Substitutions in a nanobody designed against the phosphocarrier protein HPr

The starting design was a nanobody modelled against a helix and a neighbouring strand of HPr, a bacterial phosphocarrier protein. All structures, and all judgements of whether binding grew stronger or weaker, came from computation rather than measurement.

HPr sequence: MLVEKFVIQNKTGLHARPASLFVKKASSFKCSIKIKKDETEVDAKSMLSVLTLGAGQGTTITITTDGEDEKEAMQELLNLLQEIKE

Starting nanobody: QVQLQESGGGLVQAGGSLRLSCAASGSTSRIRYYGWYRQAPGKEREFVAGIRINGGTNYADSVKGRFTISRDNAKNTVYLQMNSLKPEDTAVYYCAVEKRFPLADEEPDESDADYWGQGTQVTVSS

Co-folded model of the target and the binder:
């Protein structure tokens, strides 16, 4: 099980297209993936859950990956969050 | 594609301080981690300190409490503040960068570095 924190840097945060890119990437992995904002933790593979979380610019999120491909999943998700510009 | 330029080295008395800079230019948007390494004459290059672009830092045990790594995001520059310098700190100091995002609990591995600077000499006299 891996746990990493990330401060959302892009203007729109995890809304609209950025959220879709994140959920699509998360869904390509076999491990369990959860994303937490404040006290709310949701399934990172559920588009509705990620949108409902509403993580905006400047928000600290916590990502948890747990399973066989947990390392690859974490690295790809952190890299994606860093690359999103919109 | 990335170019790294170290500066701030020099000769200093034991107990003194120096501040190294590493300025990155070129295709810097893909950088995920900056590391400082050092190589003393006749020794292997060793890790000193590193910083992830999300803010996480790590240090070699030999420099903890004496050295501080920091980053100026706007200038694509990292700094190594070196305090309480000892003759054993004498080495060429190298800046290195990685395009992969290292995990917080990974041990530093210089073979993961994608680009290296030319190095800057630090000499600590007794």
């Amino acid at each position: 099980m891996l746990v990493e924190k990330f401060v959302i840097q892009n203007k729109t945060g995890l809304h609209a297209r950025p959220a879709s890119l994140f959920v699509k990437k998360a869904s390509s992995f076999k491990c369990s993936i959860k994303i937490k904002k404040d006290e709310t933790e949701v399934d990172a593979k559920s588009m509705l859950s990620v949108l409902t979380l509403g993580a905006g610019q400047g928000t600290t999120i916590t990502i948890t990956t747990d399973g066989e491909d947990e390392k690859e999943a974490m690295q790809e998700l952190l890299n994606l969050l860093q690359e999103i510009k919109e | 594609q990335v170019q790294l330029q170290e500066s701030g080295g020099g000769l200093v008395q034991a107990g003194g301080s120096l501040r190294l800079s590493c300025a990155a230019s070129g295709s810097t948007s893909r950088i995920r981690y900056y590391g400082w390494y050092r190589q003393a004459p006749g020794k292997e290059r060793e890790f000193v300190a590193g910083i992830r672009i999300n803010g996480g830092t790590n240090y070699a045990d030999s420099v903890k409490g004496r050295f501080t790594i920091s980053r100026d995001n706007a200038k694509n520059t990292v700094y190594l503040q070196m305090n309480s310098l000892k003759p054993e700190d004498t080495a060429v100091y190298y800046c290195a960068v990685e395009k992969r995002f290292p995990l917080a609990d990974e041990e530093p591995d210089e073979s993961d570095a994608d680009y290296w600077g030319q190095g800057t000499q630090v000499t600590v006299s007794s």

Residues are numbered sequentially along each chain, without an antibody numbering scheme. In the nanobody's CDR1, Arg30 and Arg32 formed salt bridges with HPr Glu83. In CDR2, Arg52 paired with HPr Glu4, and Ile53 rested against HPr Gln82. CDR3 laid Phe101 and Leu103 against the helix, while Ala104 hydrogen-bonded through its backbone to HPr Glu4 and Glu106 paired with HPr Lys71. Each trial altered the best nanobody so far, called the parent, and was compared with it.

The first trial, Leu103Arg, replaced a leucine that lay against HPr Glu4, Lys71, Met74 and Gln75. The substitution was predicted to be damaging. The variant could not be placed reliably on HPr, perhaps because arginine brought a positive charge near the target's lysine and fitted poorly where leucine had packed.

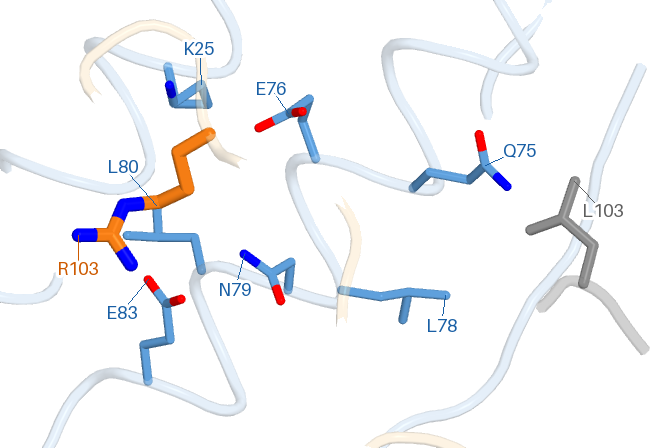
Leu103Arg overlaid on the parent's pose near HPr Gln75, Leu78 and Asn79, with the old side chain gray, the new one orange and target residues blue. Throughout, dashed lines are the polar contacts of just the one model drawn; only those that persist from model to model count as bonds in the text.

Lys99Pro changed a CDR3 residue that only grazed HPr Asn79. It was expected to hurt, and no clear binding arrangement emerged. With so little direct contact at stake, the likelier cause was proline's restriction of the loop backbone.

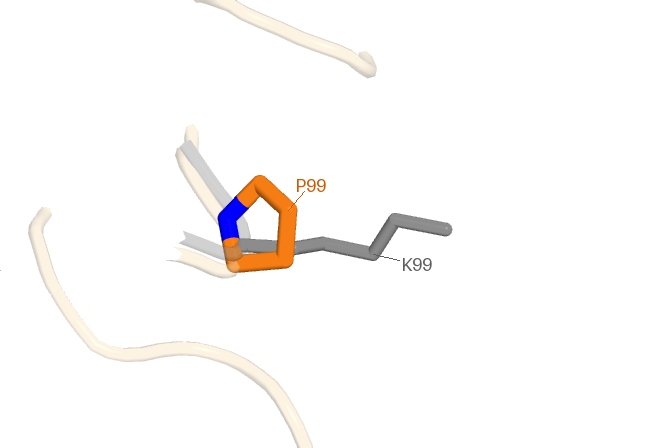
Lys99Pro, with no HPr residue near enough to be drawn.

Phe101Pro removed an aromatic ring that rested on HPr Leu78. This was predicted to destabilize the complex and left its geometry uncertain. Proline probably could not cover the same nonpolar surface, and it may also have bent the loop.

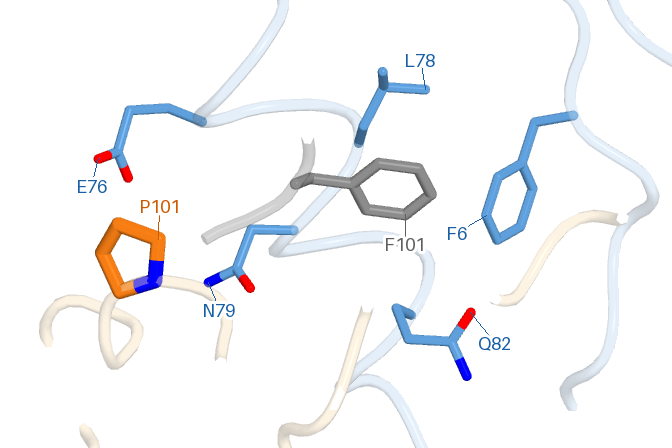
Phe101Pro overlaid on the parent's pose, beside HPr Phe6, Leu78 and Gln82.

Phe101Val exchanged the same ring for a small, branched side chain. The prediction was again that it would hurt, with no dependable placement. Since valine is also nonpolar, the result suggested that hydrophobicity alone was insufficient and that reach or shape mattered.

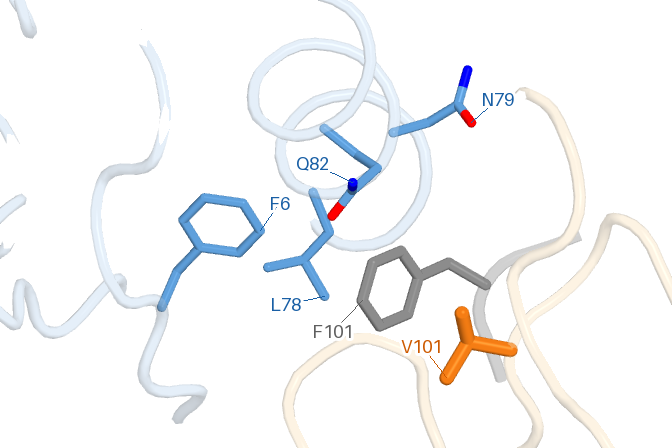
Phe101Val overlaid on the parent's pose, with HPr Phe6, Leu78, Asn79 and Gln82.

Leu103Gln put a neutral amide in place of the leucine between HPr Glu4 and the helix. It was predicted to be damaging, and the contacts could not be assigned. Taken with the arginine result, this pointed to a need for nonpolar packing, since charge could not explain both.

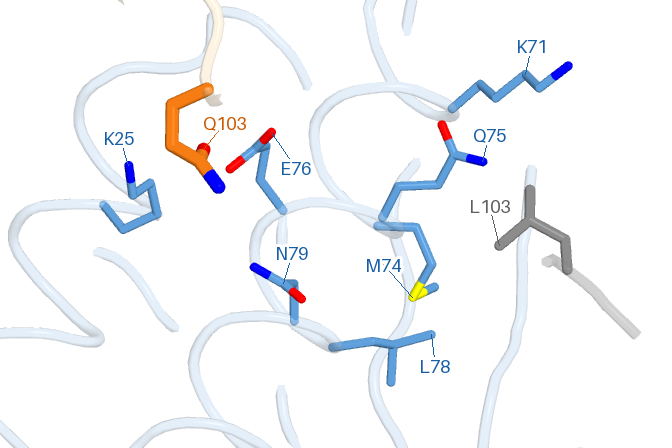
Leu103Gln overlaid on the parent's pose, near HPr Lys71, Met74 and Gln75.

Ser29Ile enlarged a CDR1 residue that had no persistent contact with HPr. The substitution was expected to hurt, and the model settled on no clear orientation. The parent's contacts did not explain why.

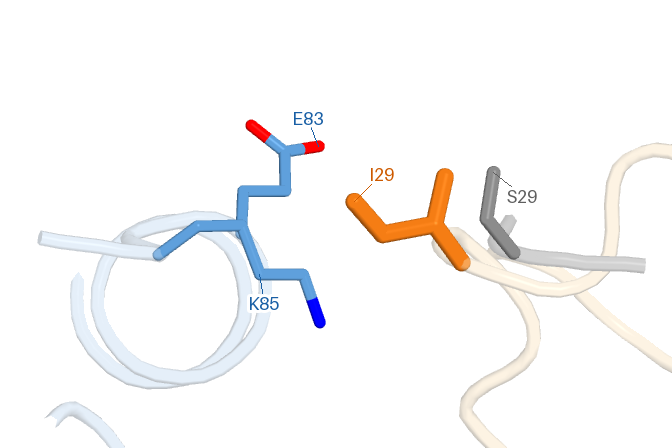
Ser29Ile, with HPr Glu83 and Lys85.

The next trial combined Lys99Asn, Ala104Ser and Asp105Ser. The lysine had brushed HPr Asn79, the alanine's backbone had bonded to HPr Glu4, and the aspartate had no lasting partner. Together the substitutions were predicted to be advantageous, and the variant became the parent. Ser104 kept the backbone bond and added a hydrogen bond to HPr Glu4, Ser105 lightly touched HPr Leu2, and Asn99 made no stable contact. Elsewhere in the nanobody, Phe101 gained packing against HPr Gln82, while Leu103 lost it against HPr Gln75. The new hydroxyl bond may have helped, as may removing a negative charge near the target's glutamate, but no single substitution could be credited.

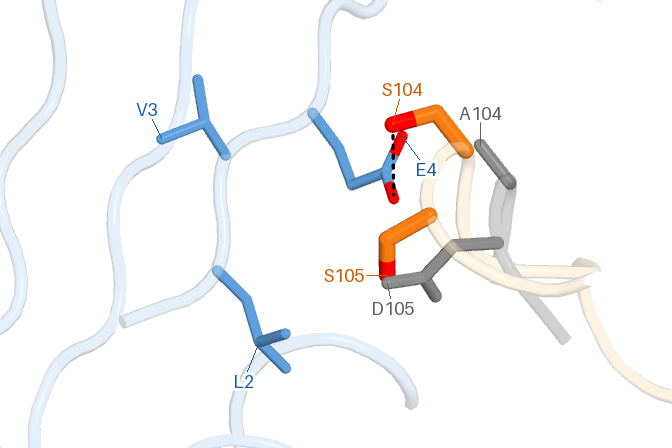
Ala104Ser and Asp105Ser beside HPr Leu2, Val3 and Glu4.

Arg32Ile replaced an arginine that hydrogen-bonded to HPr Asn79, lay against Gln82 and formed a salt bridge with Glu83. It was predicted to destabilize the complex severely, and no trustworthy arrangement remained. A short hydrocarbon side chain can supply neither polar interaction, which probably accounted for the loss.

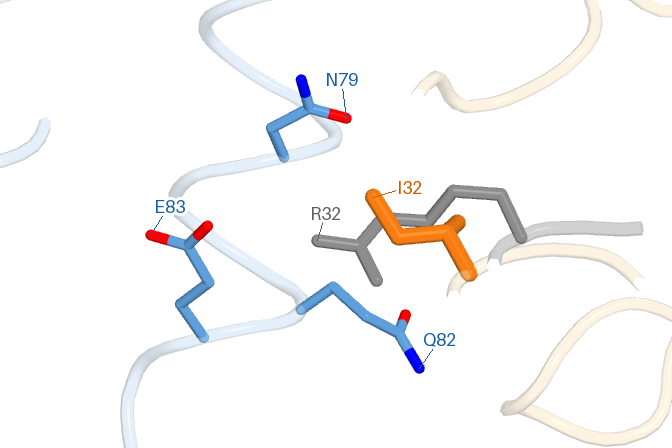
Arg32Ile, with HPr Asn79, Gln82 and Glu83.

Ser104Tyr placed a large ring where serine had bonded to HPr Glu4. This was expected to hurt, and the nanobody's position became uncertain. Tyrosine retains a hydroxyl but holds it much farther out, so it may have been too bulky for a close approach to the strand.

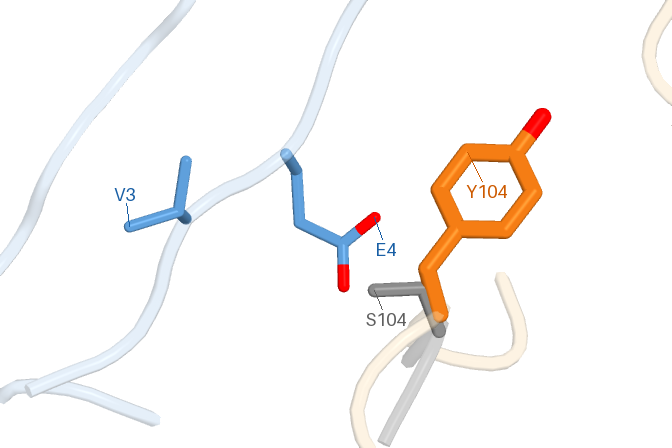
Ser104Tyr beside HPr Val3 and Glu4.

Phe101His altered a residue that now packed against HPr Leu78, Asn79 and Gln82 and made a backbone hydrogen bond to Gln75. The substitution was predicted to be damaging. Histidine kept the backbone bond but packed only against HPr Leu78, and the nanobody's Arg52 lost its salt bridge with HPr Glu4. The smaller, more polar ring apparently covered the helix less well.

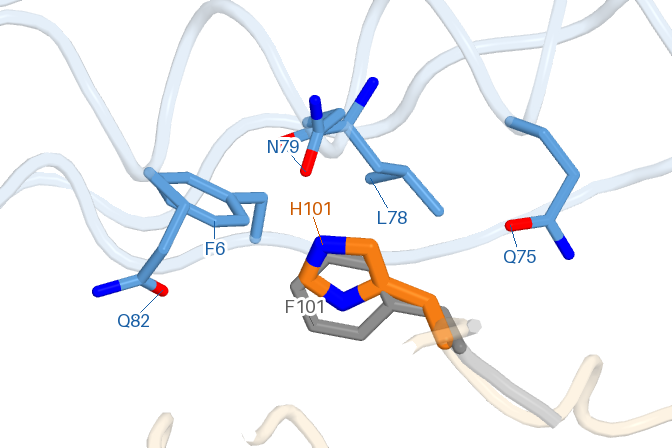
Phe101His among HPr Phe6, Gln75, Leu78, Asn79 and Gln82.

Ile53Ser, Phe101Ile and Ser104Asn were made together, changing the residues that met HPr Gln82, the patch around Leu78, and Glu4, respectively. The combination was expected to hurt greatly and gave no interpretable interface. Reduced packing on the helix was a plausible cause, although the separate effects could not be distinguished.

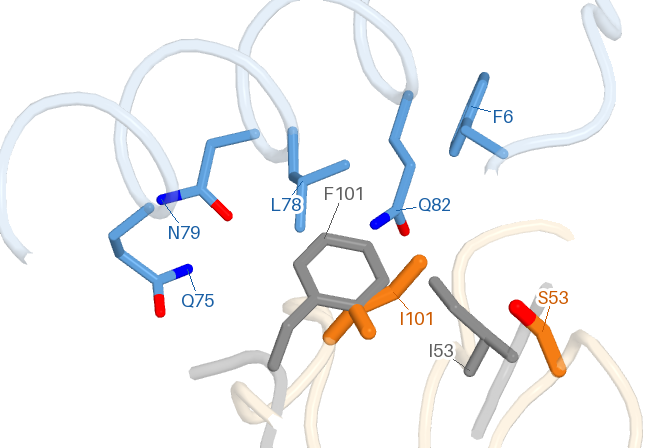
Phe101Ile and Ile53Ser, with HPr Phe6, Leu78 and Gln82.

Arg32Glu reversed the charge of the residue contacting HPr Asn79, Gln82 and Glu83. A large destabilization was predicted, with no reliable placement. Glutamate may have been repelled by HPr Glu83, but the isoleucine result suggested that losing arginine was costly in itself.

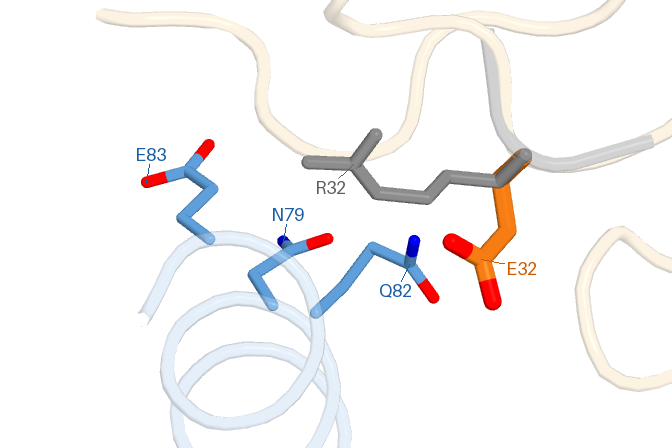
Arg32Glu overlaid on the parent's pose, near HPr Asn79, Gln82 and Glu83.

Another trial joined Ile53Val, Arg100Lys and Leu103Arg. In the parent, the isoleucine touched HPr Gln82, the arginine lay near the like charge of HPr Lys71, and the leucine packed against HPr Leu2, Glu4 and Lys71. The set was predicted to be highly damaging, and its contacts were unresolved. Leu103Arg had been unfavorable alone in the earlier parent and probably contributed, but the shares of the other two were unknown.

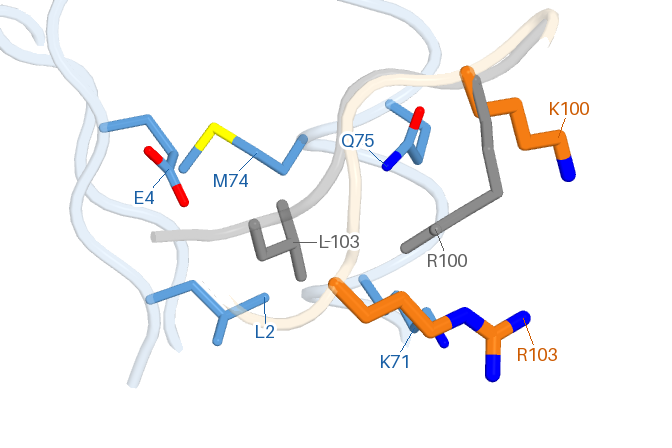
Leu103Arg and Arg100Lys overlaid on the parent's pose, with HPr Leu2, Glu4, Lys71 and Gln75.

Phe101Tyr added a hydroxyl to the ring lying on HPr Leu78, Asn79 and Gln82. It was expected to hurt. Tyrosine packed against HPr Phe6 and Leu78 but lost the other helix contacts, including the backbone bond to Gln75. Accommodating the hydroxyl may have shifted the whole residue.

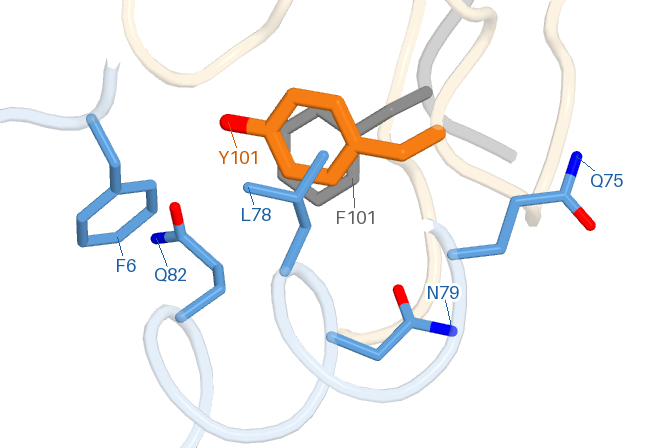
Phe101Tyr among HPr Phe6, Gln75, Leu78, Asn79 and Gln82.

Ser104Pro, Ser105Asp and Ala113Leu were then combined. The first serine bonded to HPr Glu4, the second skimmed HPr Leu2, and the alanine had no consistent target contact. The changes were predicted to destabilize the complex strongly, leaving no well-defined binding mode. Proline lacks both a hydroxyl and a backbone NH, and aspartate restored a negative charge near the target's glutamate. Either could have mattered, and an effect of the leucine was not excluded.

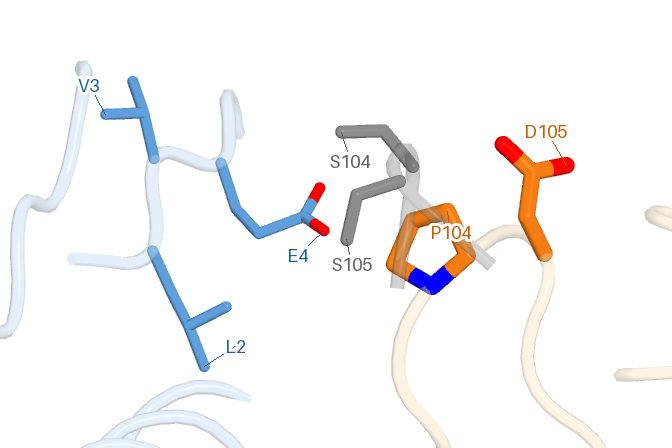
Ser104Pro and Ser105Asp beside HPr Leu2, Val3 and Glu4.

Asn58Asp introduced a charge at a CDR2 position with no sustained contact to HPr. It was predicted to stabilize the complex and was carried forward. The aspartate made no lasting contact either, and the salt bridge from the nanobody's Arg52 to HPr Glu4 disappeared, so the contacts did not account for the gain.

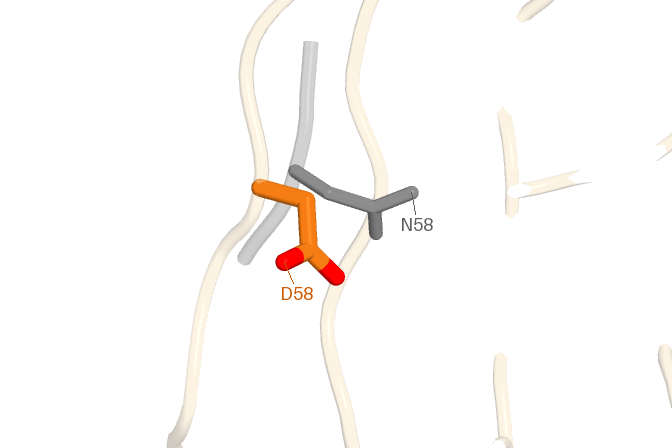
Asn58Asp, with no HPr residue close enough to be shown.

Arg100Gln removed the charge from a CDR3 residue that, in this parent, only brushed HPr Gln75. The substitution was predicted to be very damaging, and the variant could not be positioned with confidence. So slight a contact did not explain the result, though the arginine may have supported the loop's shape.

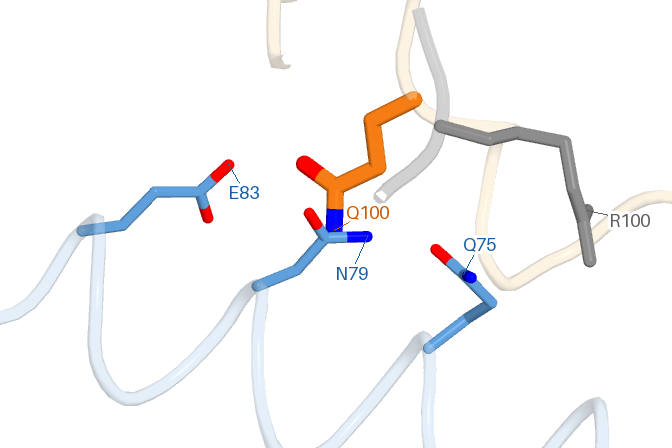
Arg100Gln overlaid on the parent's pose, near HPr Gln75, Asn79 and Glu83.

Asn54Gln lengthened a CDR2 side chain that lay against HPr Phe6 and hydrogen-bonded to Gln9. It was expected to help greatly and was retained. Glutamine packed against HPr Phe6 and Val7 and bonded to the backbone of Val7, while the nanobody's Phe101 gained contact with HPr Phe6. The extra methylene probably let the amide reach the strand backbone, a less mobile partner than a loop side chain.

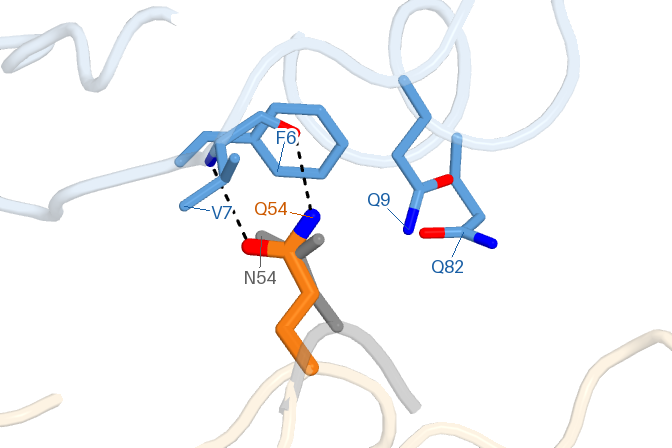
Asn54Gln, with HPr Phe6, Val7, Gln9 and Gln82.

This variant was the best design overall. It carried Asn54Gln, Asn58Asp, Lys99Asn, Ala104Ser and Asp105Ser, and was predicted to bind far better than the starting nanobody.

Final nanobody: QVQLQESGGGLVQAGGSLRLSCAASGSTSRIRYYGWYRQAPGKEREFVAGIRIQGGTDYADSVKGRFTISRDNAKNTVYLQMNSLKPEDTAVYYCAVENRFPLSSEEPDESDADYWGQGTQVTVSS

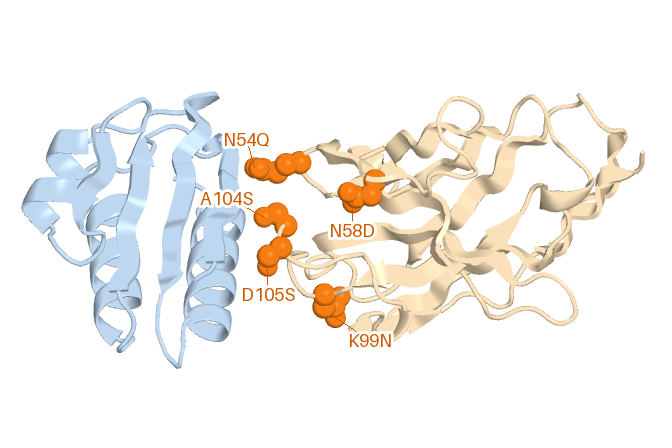
The whole final complex, with HPr pale blue, the nanobody pale orange and the side chains that differ from the start as orange spheres.

The predictions favored a binder that combined nonpolar packing between HPr's helix and strand with polar anchors on either side. At the centre, they favored phenylalanine at binder position 101, against HPr Phe6, Leu78, Asn79 and Gln82, and leucine at 103, against HPr Leu2, Glu4 and Lys71. On the helix, they favored arginine at 32 for HPr Asn79 and Glu83. The binder's Ile53 and Glu106 also kept their contacts with HPr Gln82 and Lys71, though neither was tested alone. Along the strand, the preferred residues were glutamine at 54, reaching the backbone of HPr Val7, and a small serine at 104, bonding to HPr Glu4 and the backbone of Val3.

The predictions disfavored smaller or more polar replacements at binder position 101, polar or charged residues at 103, bulk at 104, proline at the CDR3 sites tried, and loss of Arg32. They also favored keeping the binder's Ser29 and Arg100 and placing aspartate at 58, so having little contact with HPr did not make a position free to vary.